Student: Which surface does this nanobody cover on its target, a DUF1413 domain-containing protein from a Hyphomicrobiales bacterium?

Target: MDQNETEKLRKAIAQRPEGQFHLSDLYGEEWDQICIGDKVKLGNAFQKAVASNEFENVEDTGEKHDGGRVYVKGGQD

Starting nanobody: QVQLVESGGGSVQAGGSLRLSCAASGSNIKILSAGWYRQAPGKQRELVAAINSGGVPKYADFVKGRFTISRDNAKNTVYLQMNSLKPEDTAVYYCKARILPLGPDLSTKTYWGQGTQVTVSS

Here is the predicted structure of the unmutated complex.
Amino acid sequence: MDQNETEKLRKAIAQRPEGQFHLSDLYGEEWDQICIGDKVKLGNAFQKAVASNEFENVEDTGEKHDGGRVYVKGGQD
Amino acid sequence: QVQLVESGGGSVQAGGSLRLSCAASGSNIKILSAGWYRQAPGKQRELVAAINSGGVPKYADFVKGRFTISRDNAKNTVYLQMNSLKPEDTAVYYCKARILPLGPDLSTKTYWGQGTQVTVSS
């Protein structure tokens, strides 16, 4: 995932309340304009970036709800 | 009700080893991320090691390859293998973990253990 995409996602995460989210929530209505193959690539890239601690206060639950992997934005600590 | 219970502390000679355990009690829960912190008398609590939900570790610089953090998800337990212990490692060691209750509402919370004493004699 390139630097511009990472920074875009960091900004989207920063604007979210604490709690659960899907990657699609970070893209909003733009998500529906992305082809399925690119959605899969984005999903895999985001999962790897979270695992590499590239996103502060984001944790991968490893759970799938509503057709997507669930992430959590936590508070400070 | 979720609790973190540390064990494995004690007294050892310099150069010795200890293995700390942190078990999360509770039904239908998952440890997302966890870490070990330590606090010596008169000092601030400091990060020793952390491990994320994918099992990727992070260590403080002072660890210098002497400690290894690991996890056993089936037992909801996080470990700290401490080798080549030095007197300056003497401290109370605390477990911290973010816990996910499994179910329809995936709300997480961070817990601290009550600590386990590690004493390293010269």
């Amino acid at each position: 995932m390139d630097q511009n995409e990472t920074e875009k996602l960091r900004k989207a995460i920063a604007q979210r309340p604490e709690g659960q989210f899907h990657l699609s929530d970070l893209y909003g209505e733009e998500w529906d304009q992305i082809c399925i193959g690119d959605k899969v690539k984005l999903g895999n890239a985001f999962q790897k970036a979270v695992a590499s601690n590239e996103f502060e206060n984001v944790e991968d639950t490893g759970e799938k709800h509503d057709g997507g992997r669930v992430y959590v934005k936590g508070g400070q600590d | 009700q979720v609790q973190l219970v540390e064990s494995g502390g004690g007294s050892v000679q310099a150069g010795g080893s200890l293995r700390l355990s942190c078990a999360a009690s509770g039904s239908n829960i998952k440890i997302l991320s966890a870490g070990w912190y330590r606090q010596a008398p008169g000092k601030q609590r400091e990060l020793v090691a952390a491990i994320n939900s994918g099992g990727v570790p992070k260590y403080a610089d002072f660890v210098k390859g002497r400690f290894t953090i690991s996890r056993d998800n089936a037992k909801n337990t996080v470990y700290l293998q401490m080798n080549s212990l030095k007197p300056e490692d003497t401290a109370v060691y605390y477990c911290k973990a973010r816990i996910l209750p499994l179910g329809p509402d995936l709300s997480t919370k961070t817990y601290w253990g009550q600590g386990t004493q590690v004493t390293v004699s010269s």

Tutor: It lies across target strands bearing acidic E59, D60 and E63, along with H65, V70 and V72. It also reaches A51 in a helix, Q20 and T61 in loops, and D77 at the chain's end. Numbering is sequential along each chain, not an antibody scheme. Every structure here is computed, and every change in binding reflects how a model rates the interface, not a measurement.

Student: What does L32->Y do in the binder's CDR1?

Tutor: This mutant scores far below the starting design. Leucine rests against the target's E59 and T61, while tyrosine leaves the model unable to place the binder reliably. The larger ring may not fit there.

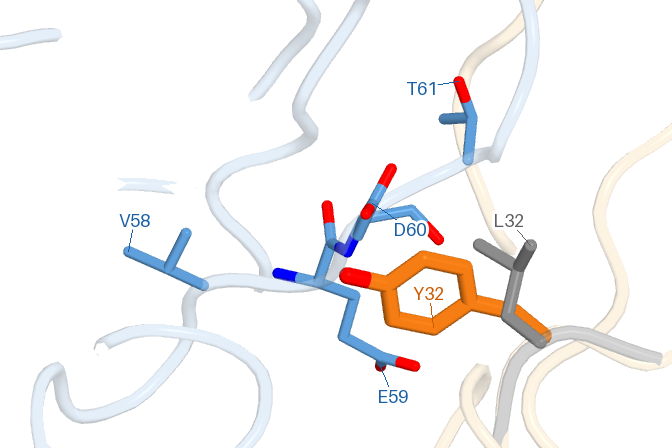
L32->Y, laid onto the earlier pose near target E59 and T61, with the old side chain gray, the new one orange and target residues blue. Only one of the repeated predictions is pictured each time, with dashes for its possible hydrogen bonds; a bond that most other predictions lack is treated as absent in the text.

Student: And S33->Q, next door?

Tutor: It scores about level with the start. Serine's hydrogen bonds to target E59 give way to packing by glutamine. Binder S53 gains a hydrogen bond to E59 while binder R98 loses its salt bridge there, so the changes may cancel.

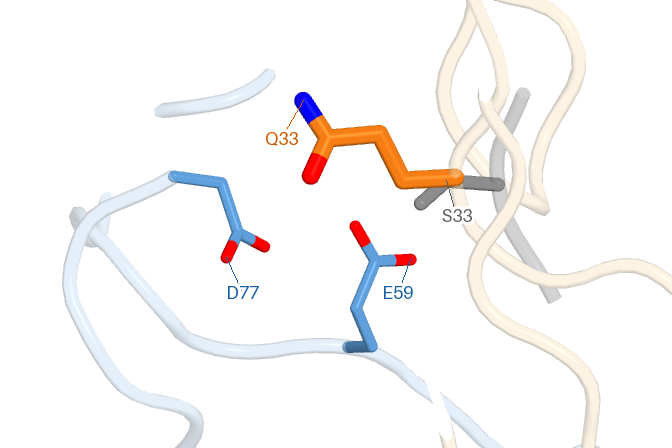
S33->Q with target E59 and D77.

Student: What about G103->S in CDR3?

Tutor: That is predicted to weaken binding. Glycine only grazes target H65, yet the serine mutant has no dependable pose. Perhaps the loop needs a backbone shape that glycine adopts more easily.

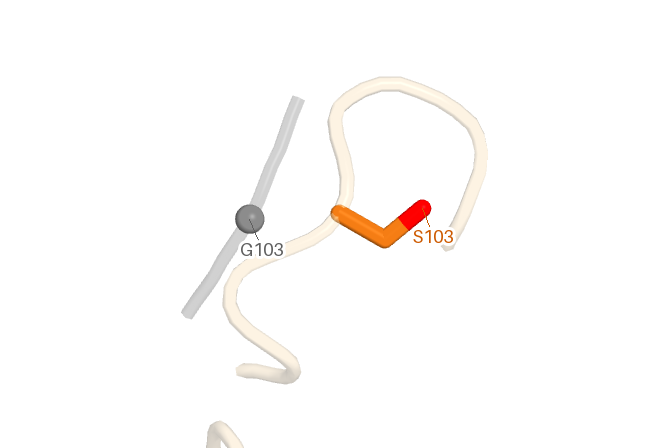
G103->S, with no target residue near enough to draw.

Student: How does N52->H fare in CDR2?

Tutor: The replacement is predicted to be harmless, with no clear gain. Asparagine hydrogen-bonds to the backbone of target A51. Histidine bonds to the backbone of target V58 instead and leans on target N53, apparently a fair exchange.

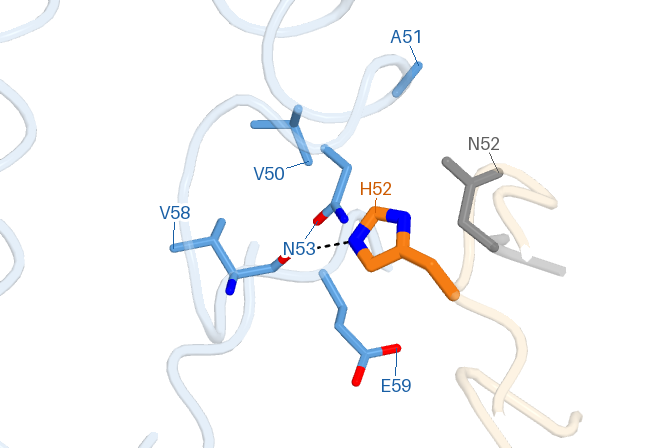
N52->H among target V50, A51, N53, V58 and E59.

Student: What happens with R98->F in CDR3?

Tutor: It scores far above the start and becomes the best design so far. Arginine forms a salt bridge with target E59. Phenylalanine gives that up but still touches E59, and extends over target V72, G74 and G75. Glycines leave their backbone exposed, so a flat ring can lie close, which probably outweighs the lost charge pair. Nearby, binder S33 loses its hydrogen bonds to E59, while binder S53 gains one and binder N52 bonds to the backbone of target V50.

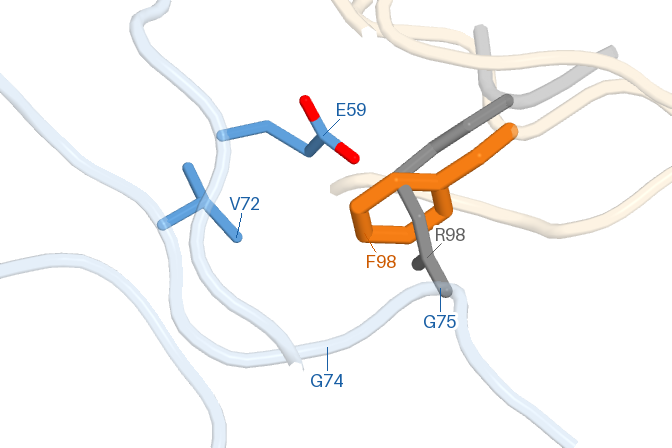
R98->F with target E59, V72, G74 and G75.

Student: With F98 in place, what does T108->R do further along CDR3?

Tutor: It is predicted to weaken binding greatly. Threonine sits against target V72, and with arginine no convincing pose emerges. A long, charged side chain seems ill suited to this nonpolar contact.

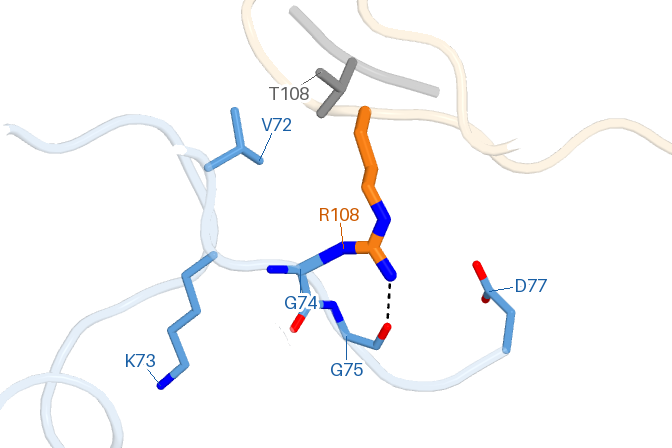
T108->R near target V72, K73, G74, G75 and D77.

Student: And V56->G in CDR2?

Tutor: This mutant falls far below the best design so far. Valine packs against the target's S52 and N53, where glycine offers just a backbone hydrogen bond to N53. Neighboring binder residues pick up contacts, but these apparently cannot make up for the missing side chain.

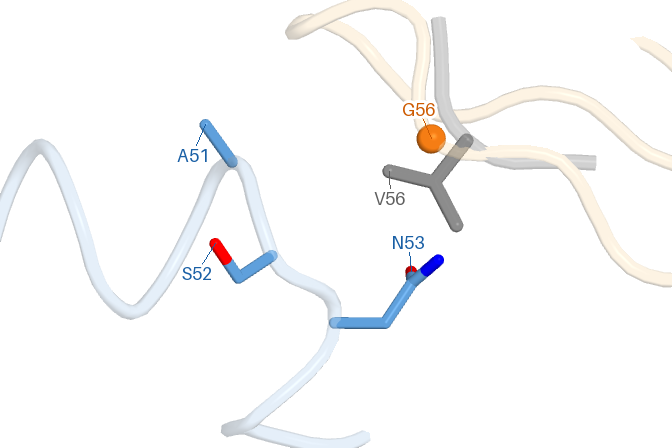
V56->G with target A51, S52 and N53.

Student: What about N52->P in the same loop?

Tutor: The prediction is that it is very harmful. In this design, asparagine hydrogen-bonds to the backbone of target V50 and A51 and touches target N53. With proline, the pose becomes uncertain. Unlike asparagine or histidine, it cannot donate a hydrogen bond, and it may also distort the loop.

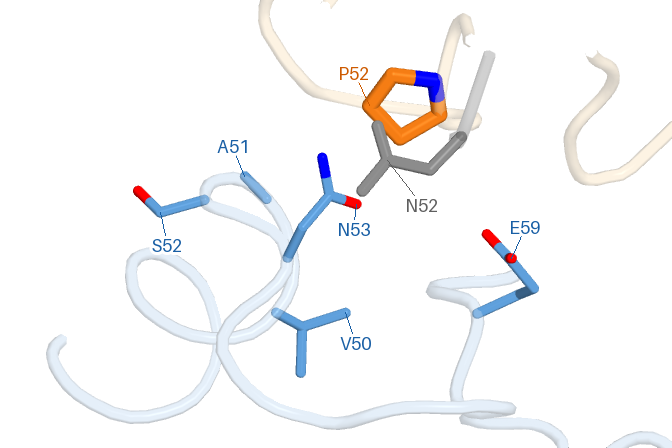
N52->P near target V50, A51, S52, N53 and E59.

Student: How does S33->K do in CDR1?

Tutor: It is predicted to strengthen binding, and it joins F98 in the best design so far. Serine by now only packs against target E59. Lysine keeps that contact and reaches target D77 for a salt bridge. Binder K58 also pairs with D77, and binder K96 bonds to the backbone of target Q76, so the gain plausibly comes from holding the target's acidic tail.

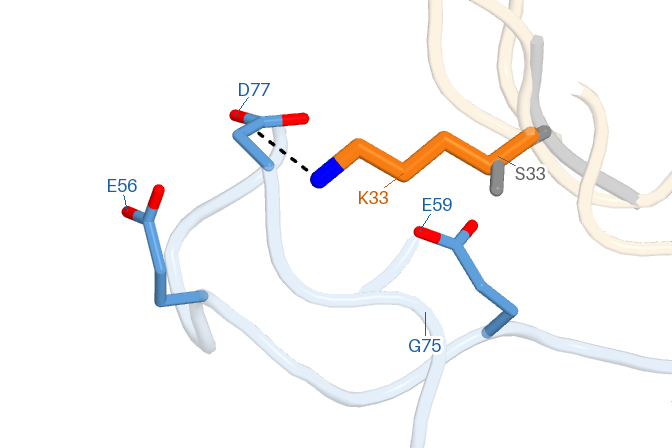
S33->K with target E56, E59, G75 and D77.

Student: What if that lysine changes, with K33->H?

Tutor: The mutant scores far below the lysine version. Histidine hydrogen-bonds to target E59 and touches Q76, but the salt bridges from binder positions 33 and 58 to D77 disappear, as does binder L32's contact with target T61. Binder Y37 and K96 engage D77 instead, seemingly a poor substitute. Histidine is shorter and mostly uncharged, which may explain the difference.

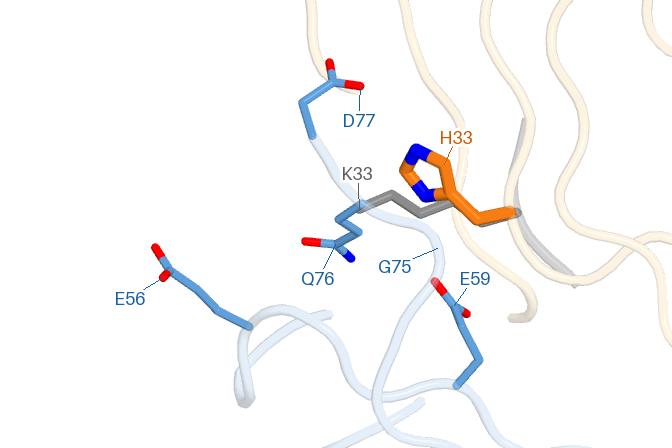
K33->H with target E56, E59, G75, Q76 and D77.

Student: What does L100->P do in CDR3?

Tutor: It is predicted to be harmful. Leucine lies against target T61, whereas proline merely brushes V72. Despite a new backbone bond from binder G103 to target Q20, binder L106 comes off target H65 and binder T108 off V72, suggesting that the loop shifts.

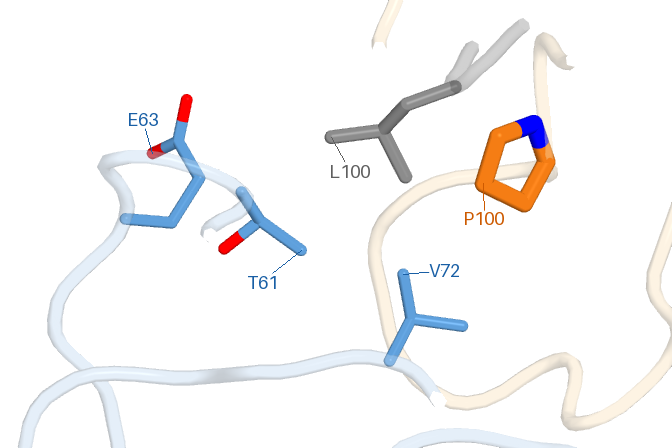
L100->P with target T61, E63 and V72.

Student: And L32->P in CDR1?

Tutor: That scores far below the best design so far. Leucine's packing against target E59 and T61 gives way to a complex the model cannot settle on. Taken with the tyrosine result, this suggests that the spot favors leucine's size and shape.

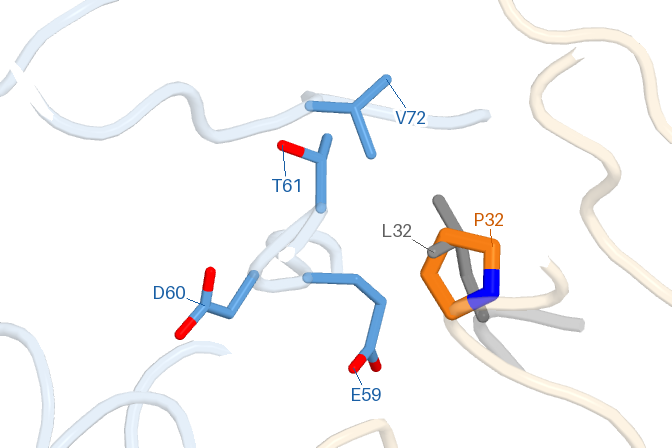
L32->P near target E59, D60, T61 and V72.

Student: What comes of G54->W in CDR2?

Tutor: Binding is predicted to weaken. Glycine hardly meets target A51, while tryptophan packs against Q47 and A51 and hydrogen-bonds to D60. However, binder N52 loses its bond to target V50, binder S53 its packing on target E59, and binder V56 its contact with target S52. The bulky ring appears to gain contacts at its neighbors' expense.

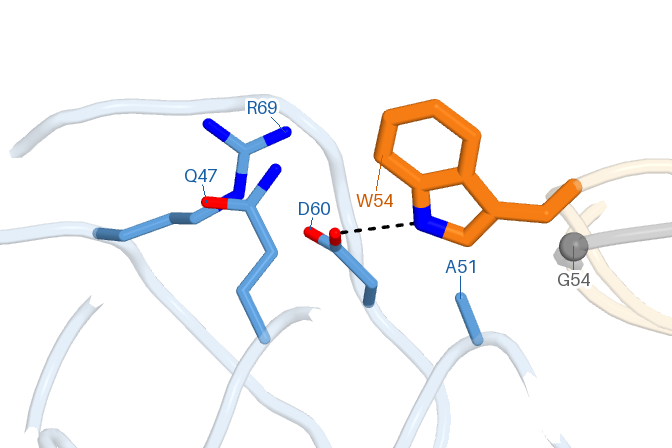
G54->W with target Q47, A51, D60 and R69.

Student: How about P101->R in CDR3?

Tutor: It is predicted to be helpful, and the best design so far now carries R101 alongside K33 and F98. Neither proline nor arginine touches the target consistently, and binder F98 even loses its contact with target E59, so the contacts do not explain the gain. A freer loop or distant attraction to the acidic surface is only a guess.

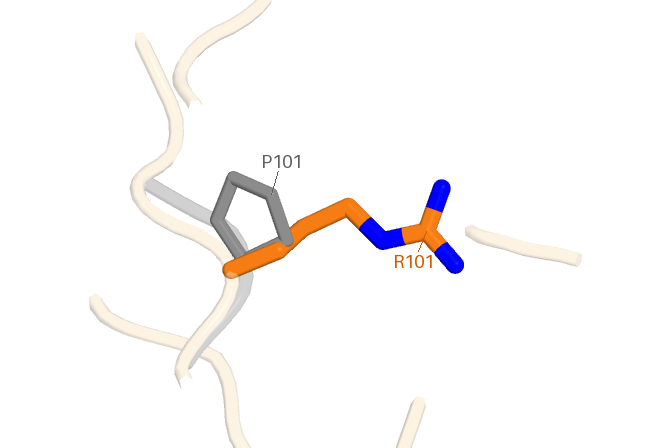
P101->R, with no target residue within drawing range.

Student: And P104->R, in that same loop?

Tutor: It scores about the same as the best design so far, so proline stays. Both residues only skim target H65. Adding positive charge to this loop is evidently not enough by itself.

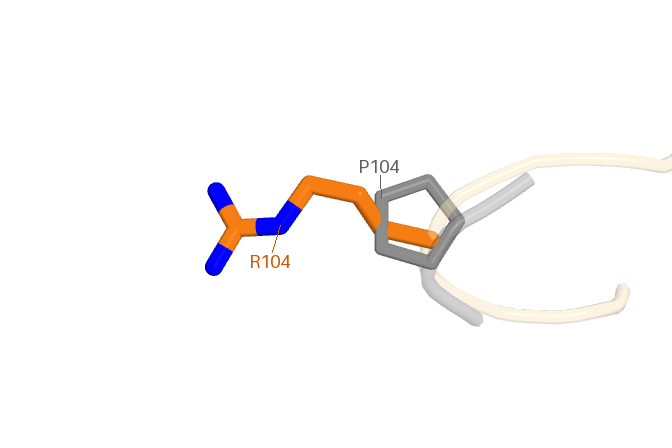
P104->R, with no target residue close enough to show.

Student: What does L100->D do?

Tutor: This replacement is predicted to weaken binding sharply. Leucine's contact with target T61 vanishes, and aspartate finds no lasting partner. Binder K30 and L102 let go of target E63, and binder L106 loses its hydrogen bond to target Q20. Repulsion from E63 may contribute, though the proline result suggests that losing leucine is itself costly.

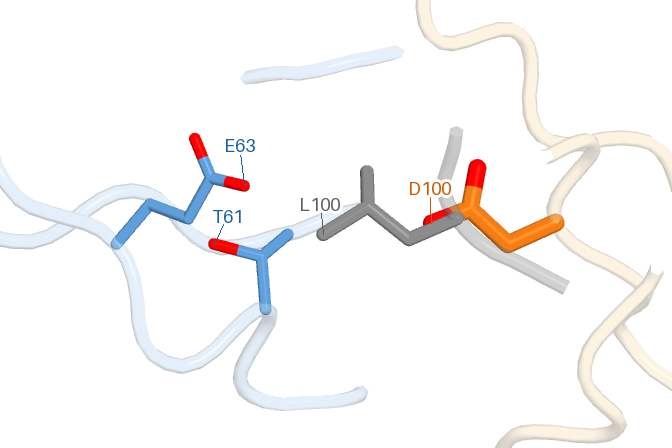
L100->D with target T61 and E63.

Student: What about L102->N, also in CDR3?

Tutor: Predicted binding is essentially unchanged, and leucine is kept. Leucine packs against target E63, while asparagine hydrogen-bonds to it. Either kind of contact seems to serve.

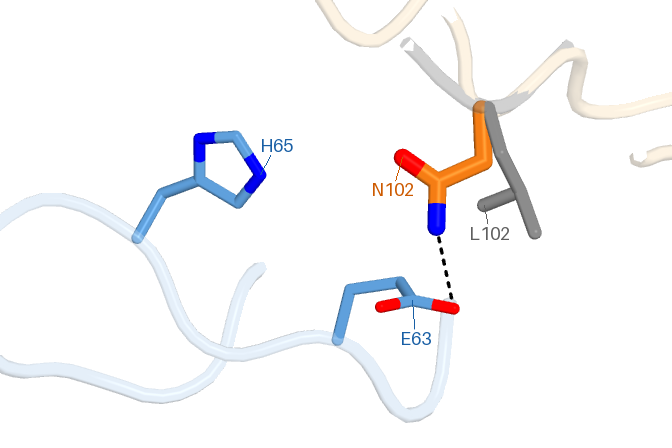
L102->N with target E63 and H65.

Student: And L102->Y?

Tutor: It scores on a par with the leucine version, which remains the best design so far. Tyrosine both packs against target E63 and hydrogen-bonds to it, and binder F98 regains target E59. But binder K30 loses its salt bridge to E63 and binder L32 its contact with target T61, perhaps offsetting those gains.

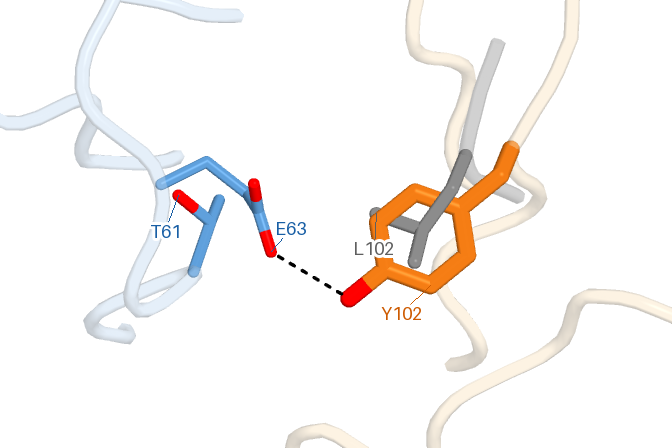
L102->Y with target T61 and E63.

Student: Which design comes out best overall?

Tutor: The one combining R98->F, S33->K and P101->R. It scores far above the start, and its interface is predicted with confidence.

Its sequence: QVQLVESGGGSVQAGGSLRLSCAASGSNIKILKAGWYRQAPGKQRELVAAINSGGVPKYADFVKGRFTISRDNAKNTVYLQMNSLKPEDTAVYYCKAFILRLGPDLSTKTYWGQGTQVTVSS

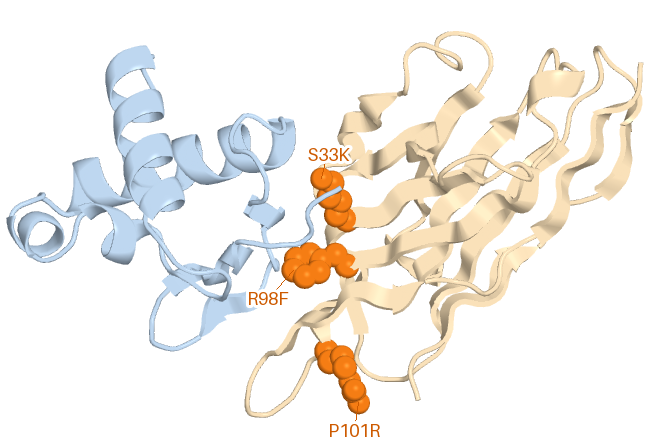
The whole final complex, with the target pale blue, the binder pale orange and the side chains that differ from the start as orange spheres.

Student: So what does this target want from a binder?

Tutor: The predictions favor an aromatic ring at binder position 98, over target V72, G74 and G75, and lysine at 33, joining binder K58 at target D77. They favor keeping leucines at 32 and 100 against target T61, valine at 56 against target S52 and N53, and compact threonine at 108 against V72. Position 52 suits a hydrogen-bond donor facing the target's backbone. Arginine is preferred over proline at 101 for unclear reasons, while 102 and 104 tolerate the replacements tried.

Binder K30, S53, K96 and L106 also contribute to the modelled interface, though none is varied here. The predictions argue against proline at 32, 52 or 100, tyrosine at 32, histidine at 33, aspartate at 100 and arginine at 108. They also discourage removing the side chain at 56, or enlarging the glycines at 54 and 103.